# Side-chain replacements in a minibinder against a dienelactone hydrolase domain

The binder covers a surface made of β-strands and neighbouring helices on a dienelactone hydrolase domain-containing protein from Autobranchia. A strand near the end of the target chain offers backbone hydrogen bonds, and nonpolar side chains lie alongside lysines. The binder is a miniprotein of 67 residues.

Target sequence: MKKFTTMSGEKVTIKSENPKGDLPCIVFDELLAESDKGLVVIQEWWGMNKQIKEEAHDIGKMGNFVTIVPDLYRGKIATDHEEAGHLMSNLDWPGAVKDIRATILHLKSMGCKKVGSLGL

Starting binder: MNHLLMFSDVKNGKLTYEVVDGKLRFILVDDDDEFVLDLPYPAADYDVDPSEDAENGVAFATITRRQ

Predicted starting complex, target first:
């Protein structure tokens, strides 16, 4: 099966126990046939921007990981420090934990046997 | 800025690190499984403090930027 452009990854939406609803994610699964290792890459206070997606992609390629980036802000991306601070301070952390757990379970459902997470 | 690297569902594992080509490499050995994660962080810029919470099956490391 042919993949998307590897720069943008594969967009998926997964179910989460977060009351805010379904969780948009980007998955980089180029190495899934060769690896059973998964890594959840957690966004910085800016949101799921190009930088975090590129980092998740690069880390996965370097270590033979399937990586996933949960969009904790569900489409919002901060463009200055004031907005970034506002989004981060208003984040529902119990809900974000449920989102991260959902991505861990999703990686396991794809065939990953050991899953880690990396974040700020 | 600090980074937190964490692995859950760790049975008997220890998280360690080394420096390869000036960058951080983390190694988790859990029974017979070995998990190697190369990160793009220059080792000279960070203090690394690996630790574990065996009661909760977690191994983690804080990666603290030096001033």
């Amino acid at each position: 099966m042919k993949k998307f452009t590897t720069m943008s990854g594969e967009k998926v939406t997964i179910k989460s126990e977060n009351p805010k609803g379904d969780l948009p994610c980007i998955v980089f699964d180029e190495l899934l046939a060769e690896s059973d290792k998964g890594l959840v890459v957690i966004q910085e206070w800016w949101g799921m921007n190009k930088q975090i997606k590129e980092e998740a992609h690069d880390i996965g390629k370097m270590g033979n990981f399937v990586t996933i980036v949960p969009d904790l802000y569900r489409g919002k991306i901060a463009t200055d420090h004031e907005e970034a601070g506002h989004l981060m301070s208003n984040l529902d952390w119990p809900g974000a934990v449920k989102d991260i757990r959902a991505t861990i379970l999703h990686l396991k459902s794809m065939g990953c046997k050991k899953v880690g997470s990396l974040g700020l | 800025m600090n980074h937190l690297l964490m692995f859950s569902d760790v049975k008997n594992g220890k998280l360690t690190y080394e420096v390869v080509d000036g960058k951080l490499r983390f190694i988790l050995v859990d029974d017979d499984d070995e998990f190697v994660l190369d990160l793009p962080y220059p080792a000279a810029d960070y203090d690394v403090d690996p630790s574990e919470d065996a009661e909760n099956g977690v191994a983690f490391a804080t990666i603290t930027r030096r001033q």

All structures here are computer models, and every effect on binding is predicted from them rather than measured.

At the start, binder strand 1 pairs with the target, L4 and M6 making backbone hydrogen bonds to target G119 and S117. Binder strand 4 lies against target K37, L39, M62, F65 and K114. Each design is made from the current lead, the best binder so far, and compared with it.

## Design 1: M6P

Proline replaces binder M6, whose backbone hydrogen-bonds to target S117. The M6P variant is predicted to bind more weakly than the current lead, here the starting binder.

No reliable bound arrangement emerges. Proline lacks an amide hydrogen and restricts the backbone, so it probably disrupts strand pairing. M6 stays.

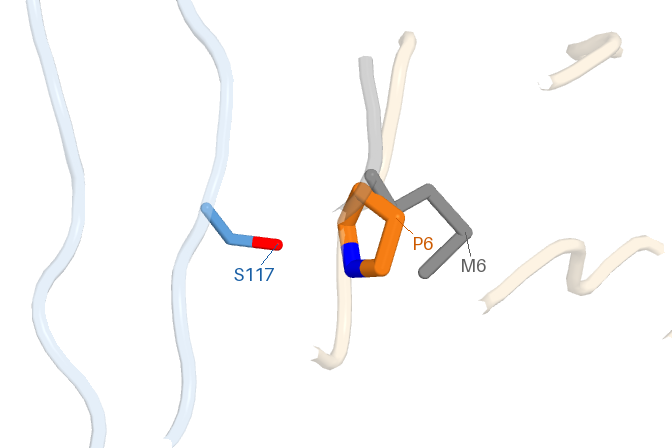
M6P beside target S117, with the old side chain in gray, the new one in orange and the target in blue. These views use one predicted model apiece and draw its polar contacts as dashes; the discussion ignores those that don't recur across predictions.

## Design 2: L37F

Binder L37, in strand 4, rests against target L39 and F65. Should the binder carry L37F, its predicted affinity rises sharply.

F37 keeps the contact with target F65 and trades L39 for K37 and K114. Elsewhere, binder F7 gains target K114 and V115, and binder F35 gains K113. Binder D9 loses its hydrogen bond to K114, and binder L39 leaves target I59. The larger ring plausibly fits better between an aromatic neighbour and the hydrocarbon stems of the lysines. This design becomes the current lead.

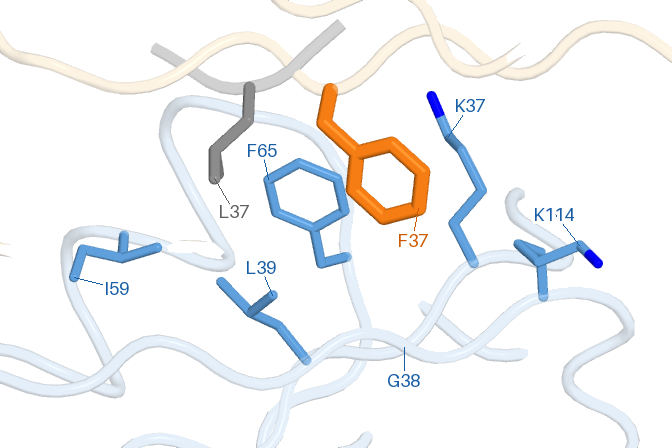
L37F among target K37, L39, F65 and K114.

## Design 3: V36L/F37L

In strand 4, binder V36 makes a backbone hydrogen bond with target K37, while F37 touches K37, F65 and K114. If V36L/F37L is made, binding is expected to be much poorer.

L36 preserves the hydrogen bond, but L37 retains only F65, and binder F35 loses target K113. Undoing the previous replacement probably explains much of the loss, although V36L is not tested alone. Neither is kept.

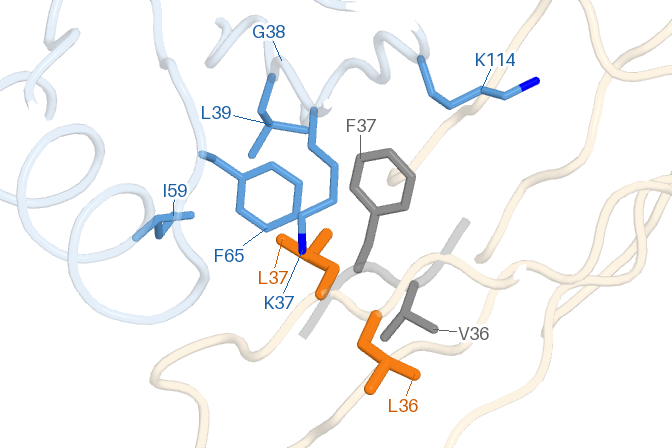
V36L/F37L with target K37, L39, F65 and K114.

## Design 4: V10K/F35L

Binder V10, in a loop, only grazes target K114, and F35, in strand 4, lies against K37, K113 and K114. The V10K/F35L variant is computed to bind far less tightly than the current lead.

The binder cannot be placed with confidence. Leucine offers the lysines less surface, and a new positive charge may repel them, but these possible effects cannot be separated. The current lead stands.

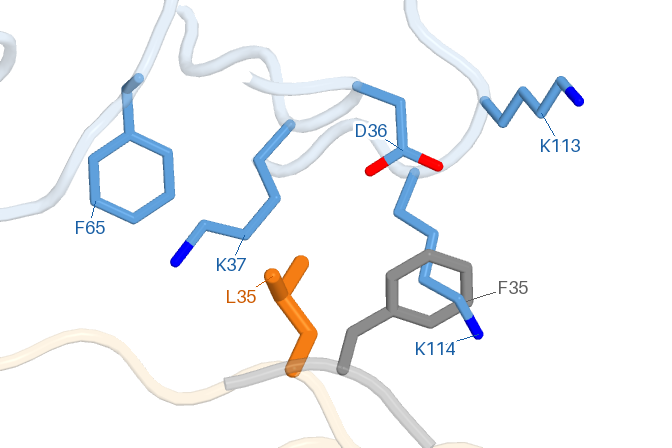
F35L near target K37, K113 and K114.

## Design 5: F7W

Binder F7, in strand 1, sits over target K114, V115 and G116. With F7W on the binder, predicted binding is down steeply.

The modelled complex is too uncertain to show new contacts. Glycine leaves room for a ring to lie close to the target backbone, and tryptophan may exceed that room. F7 stays.

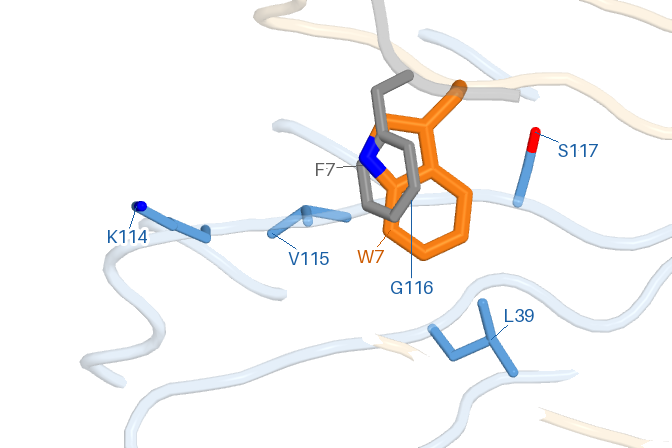
F7W beside target K114, V115 and G116.

## Design 6: L28F/F37Q

Binder L28, in strand 3, touches target K114, which F37 also contacts along with K37 and F65. Against the current lead, the L28F/F37Q variant is predicted to bind much more weakly.

No dependable pose results. Glutamine gives up the aromatic surface at position 37, and a ring at 28 could crowd K114. Either might be responsible, and both are dropped.

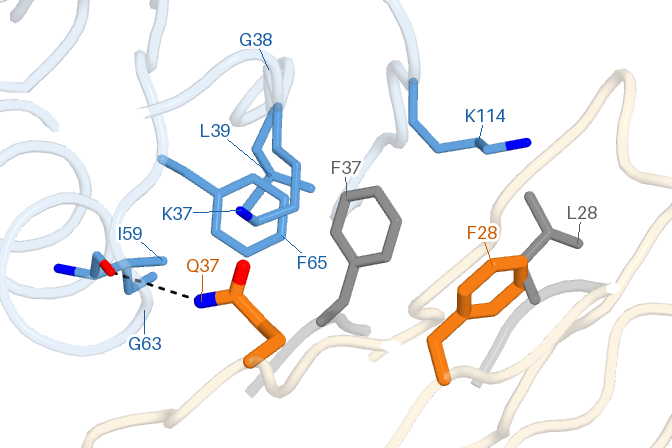
L28F/F37Q with target K37, F65 and K114.

## Design 7: L4I/F37R

Binder L4 pairs through its backbone with target G119, and F37 sits among K37, F65 and K114. Should the binder carry L4I/F37R, its computed affinity falls a long way.

The binding geometry is unresolved. Arginine would bring positive charge between target lysines, making it the likelier cause, though a contribution from L4I cannot be excluded. Neither carries forward.

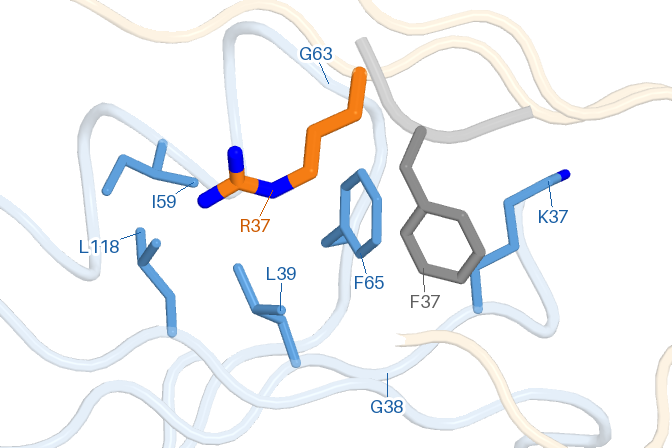
F37R near target K37, L39, I59 and F65.

## Design 8: M6N

Asparagine replaces binder M6, the backbone partner of target S117. If M6N is made, modelled binding is far poorer.

N6 still makes the backbone hydrogen bond, but the binder shifts and its F35 loses target K113. Asparagine is generally less suited to β-strands than methionine, which may unsettle strand 1; the contacts alone do not explain so large a loss. M6 is retained.

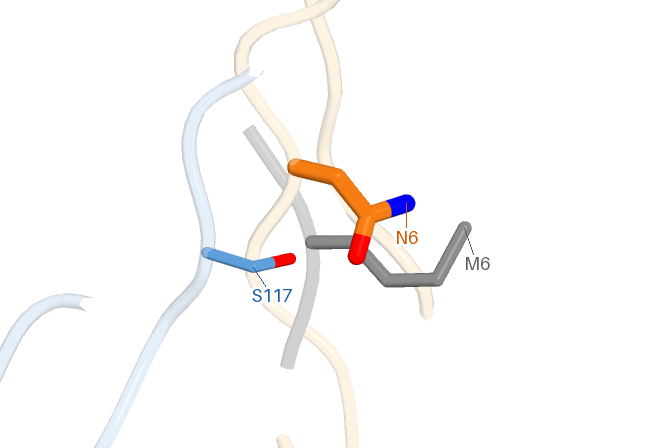
M6N next to target S117.

## Design 9: M6Q/F37L

Binder M6, paired with target S117, changes together with F37, which contacts K37, F65 and K114. The M6Q/F37L variant is predicted to bind less tightly than the current lead.

Q6 keeps the backbone bond, and L37 returns to target L39 and F65. Binder H3 gains a hydrogen bond to the G119 backbone, while F7 loses target K114 and F35 loses K113. These losses undo gains that came with L37F, so removing the ring could explain the outcome without glutamine being harmful. The pair is not kept.

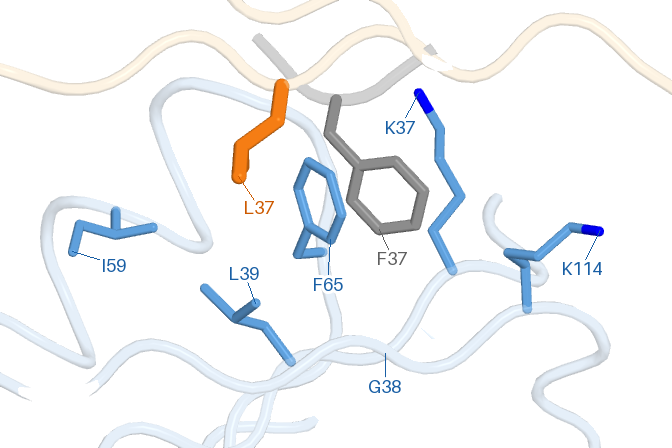
F37L among target K37, L39, F65 and K114.

## Design 10: F35Y

This replacement adds a hydroxyl to binder F35, whose ring touches target K37, K113 and K114. With F35Y on the binder, computed binding is down sharply.

Y35 contacts only K114. Accommodating the hydroxyl may move the rigid ring away from the other lysines. The current lead is unchanged.

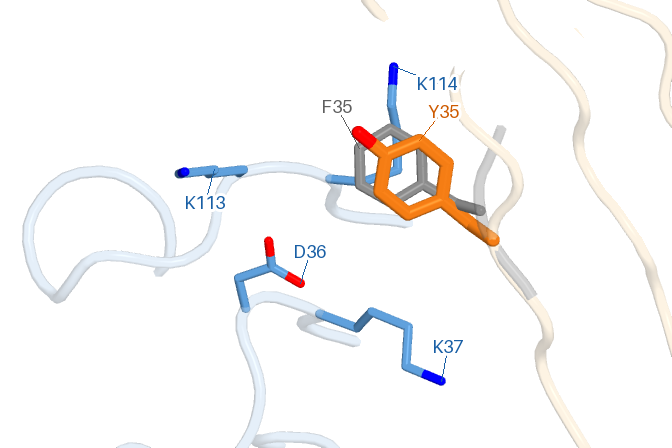
F35Y with target D36, K37, K113 and K114.

## Design 11: F37D

Aspartate replaces binder F37 between target K37, F65 and K114. Set against the current lead, the F37D variant is expected to bind far more weakly.

No trustworthy placement is found. A negative charge might seem suited to lysines, but aspartate is short, costly to bury and unable to cover F65 as a ring does. This single replacement suggests that nonpolar packing matters more here than opposite charge. F37 stays.

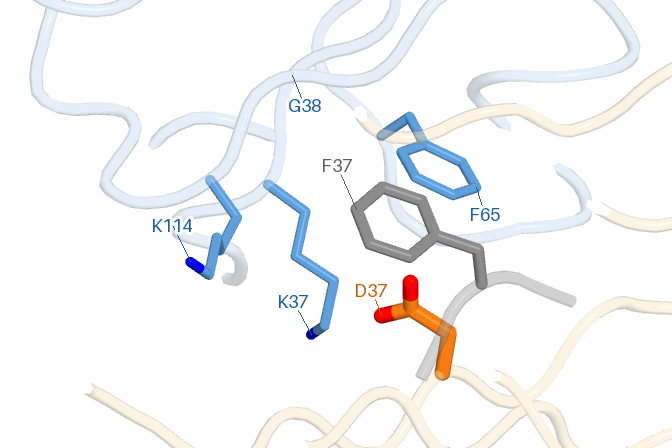
F37D beside target K37, G38, F65 and K114.

## Design 12: L4K/P40A

Binder L4 hydrogen-bonds to the backbone of target G119, and loop residue P40 leans on the target helix at I59 and M62. Should the binder carry L4K/P40A, its predicted affinity holds about steady.

K4 keeps the bond, while A40 retains M62 and loses I59. Position 4 probably tolerates lysine because it binds through its backbone, and the contact between position 40 and I59 appears dispensable. With no clear gain, the current lead stays.

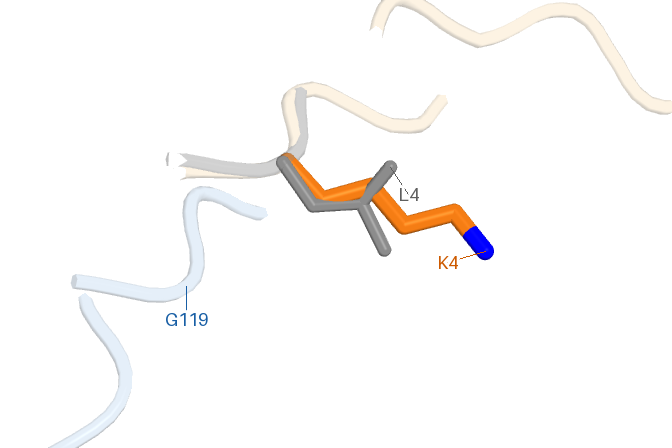
L4K next to target G119.

## Design 13: M1P/Y41F

Both positions lie in binder loops: M1 has no persistent target contact, and Y41 touches target L118. If M1P/Y41F is made, binding is predicted to be better.

P1 likewise makes no lasting contact, whereas F41 reaches L120 as well as L118. A ring without a hydroxyl plausibly suits these leucines better. The contacts point to Y41F, but no design separates it from M1P. Both replacements enter the current lead.

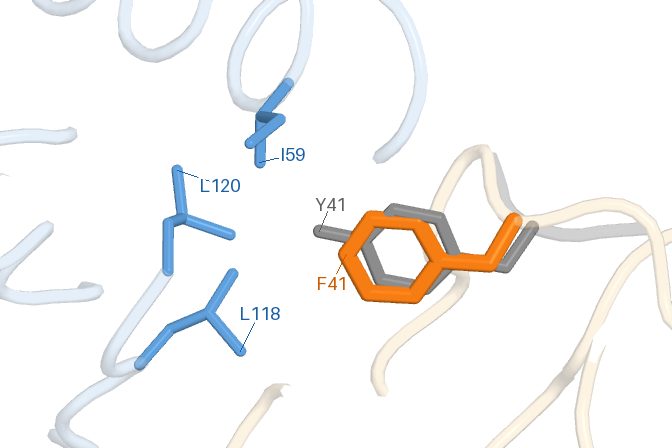
Y41F with target I59, L118 and L120.

## Design 14: F35Q

In the updated lead, binder F35 touches target K37 and K114. The F35Q variant is computed to bind about as tightly as the current lead.

Q35 keeps both contacts, and binder D33 gains a salt bridge to K114. Flexible glutamine may follow the lysines where tyrosine, in the earlier lead, does not, and the salt bridge may offset the missing ring. An aromatic residue thus seems optional here, though F35 is retained.

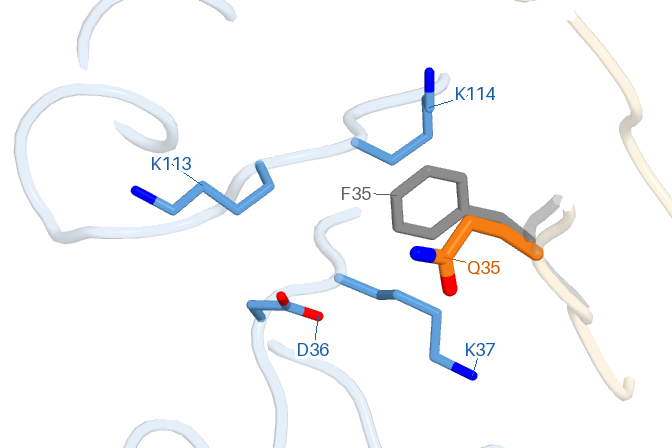
F35Q near target D36, K37, K113 and K114.

## Design 15: F35I/F37H

Binder F35 and F37 both contact target K37 and K114, and F37 also meets F65. With F35I/F37H on the binder, predicted binding is down by a wide margin.

I35 holds both lysines, but H37 keeps only F65. Binder F7 and L28 lose K114, although D33 now touches it and D9 gains a salt bridge to target K108. The smaller, more polar histidine may loosen the cluster around K114, but isoleucine could share the responsibility. Neither is kept.

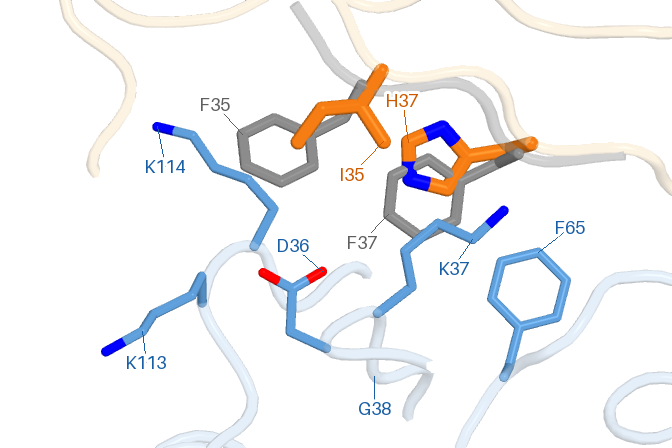
F35I/F37H among target K37, F65, K113 and K114.

## Design 16: L5Y/S8R

In strand 1, binder L5 rests against target L118, and S8 just brushes I104. Compared with the current lead, the L5Y/S8R variant is predicted to bind much more weakly.

Its position on the target is uncertain. Both side chains grow and might obstruct strand pairing, but their separate effects are unknown. The pair is discarded.

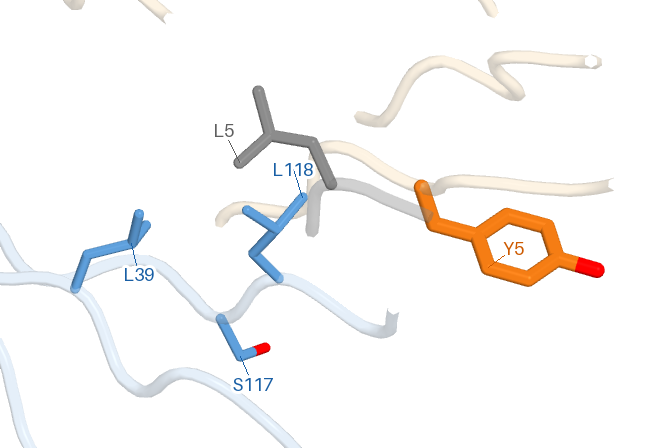
L5Y, with the variant laid onto the earlier design's pose, near target L39, S117 and L118.

## The resulting binder

The best design overall is design 13, which carries M1P/L37F/Y41F. It is predicted to bind far better than the starting binder, and its interface is modelled with confidence.

Final sequence: PNHLLMFSDVKNGKLTYEVVDGKLRFILVDDDDEFVFDLPFPAADYDVDPSEDAENGVAFATITRRQ

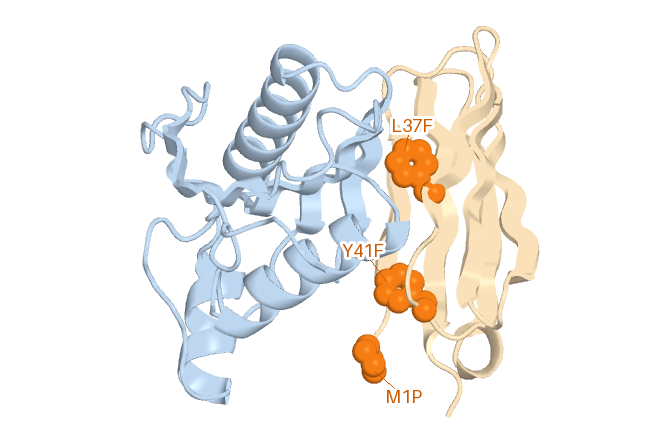
The whole final complex, with the target pale blue, the binder pale orange and side chains that differ from the start as orange spheres.

## What this target wants from a binder

The predictions favor an intact strand pairing, with binder positions 4 and 6 bonded to the backbone of target G119 and S117. Position 4 appears to accept lysine, while position 6 fares better with methionine than with proline or asparagine. Position 7 prefers phenylalanine to tryptophan, and enlarging positions 5 and 8 together is disfavored.

The clearest predicted preference is for phenylalanine at binder position 37, between target F65, K37 and K114. Leucine and aspartate do worse there, as do the paired replacements containing glutamine, arginine or histidine. Binder F7, L28 and F35 also surround K114, while D30 meets its charge. Position 35 suits phenylalanine or glutamine, which reach both K37 and K114, whereas tyrosine is best avoided.

Phenylalanine at position 41 appears to suit target L118 and L120, although its benefit is seen only alongside M1P. Overall, the models favor a paired strand flanked by closely fitting nonpolar side chains, with the stems of the target's lysines serving as packing surface.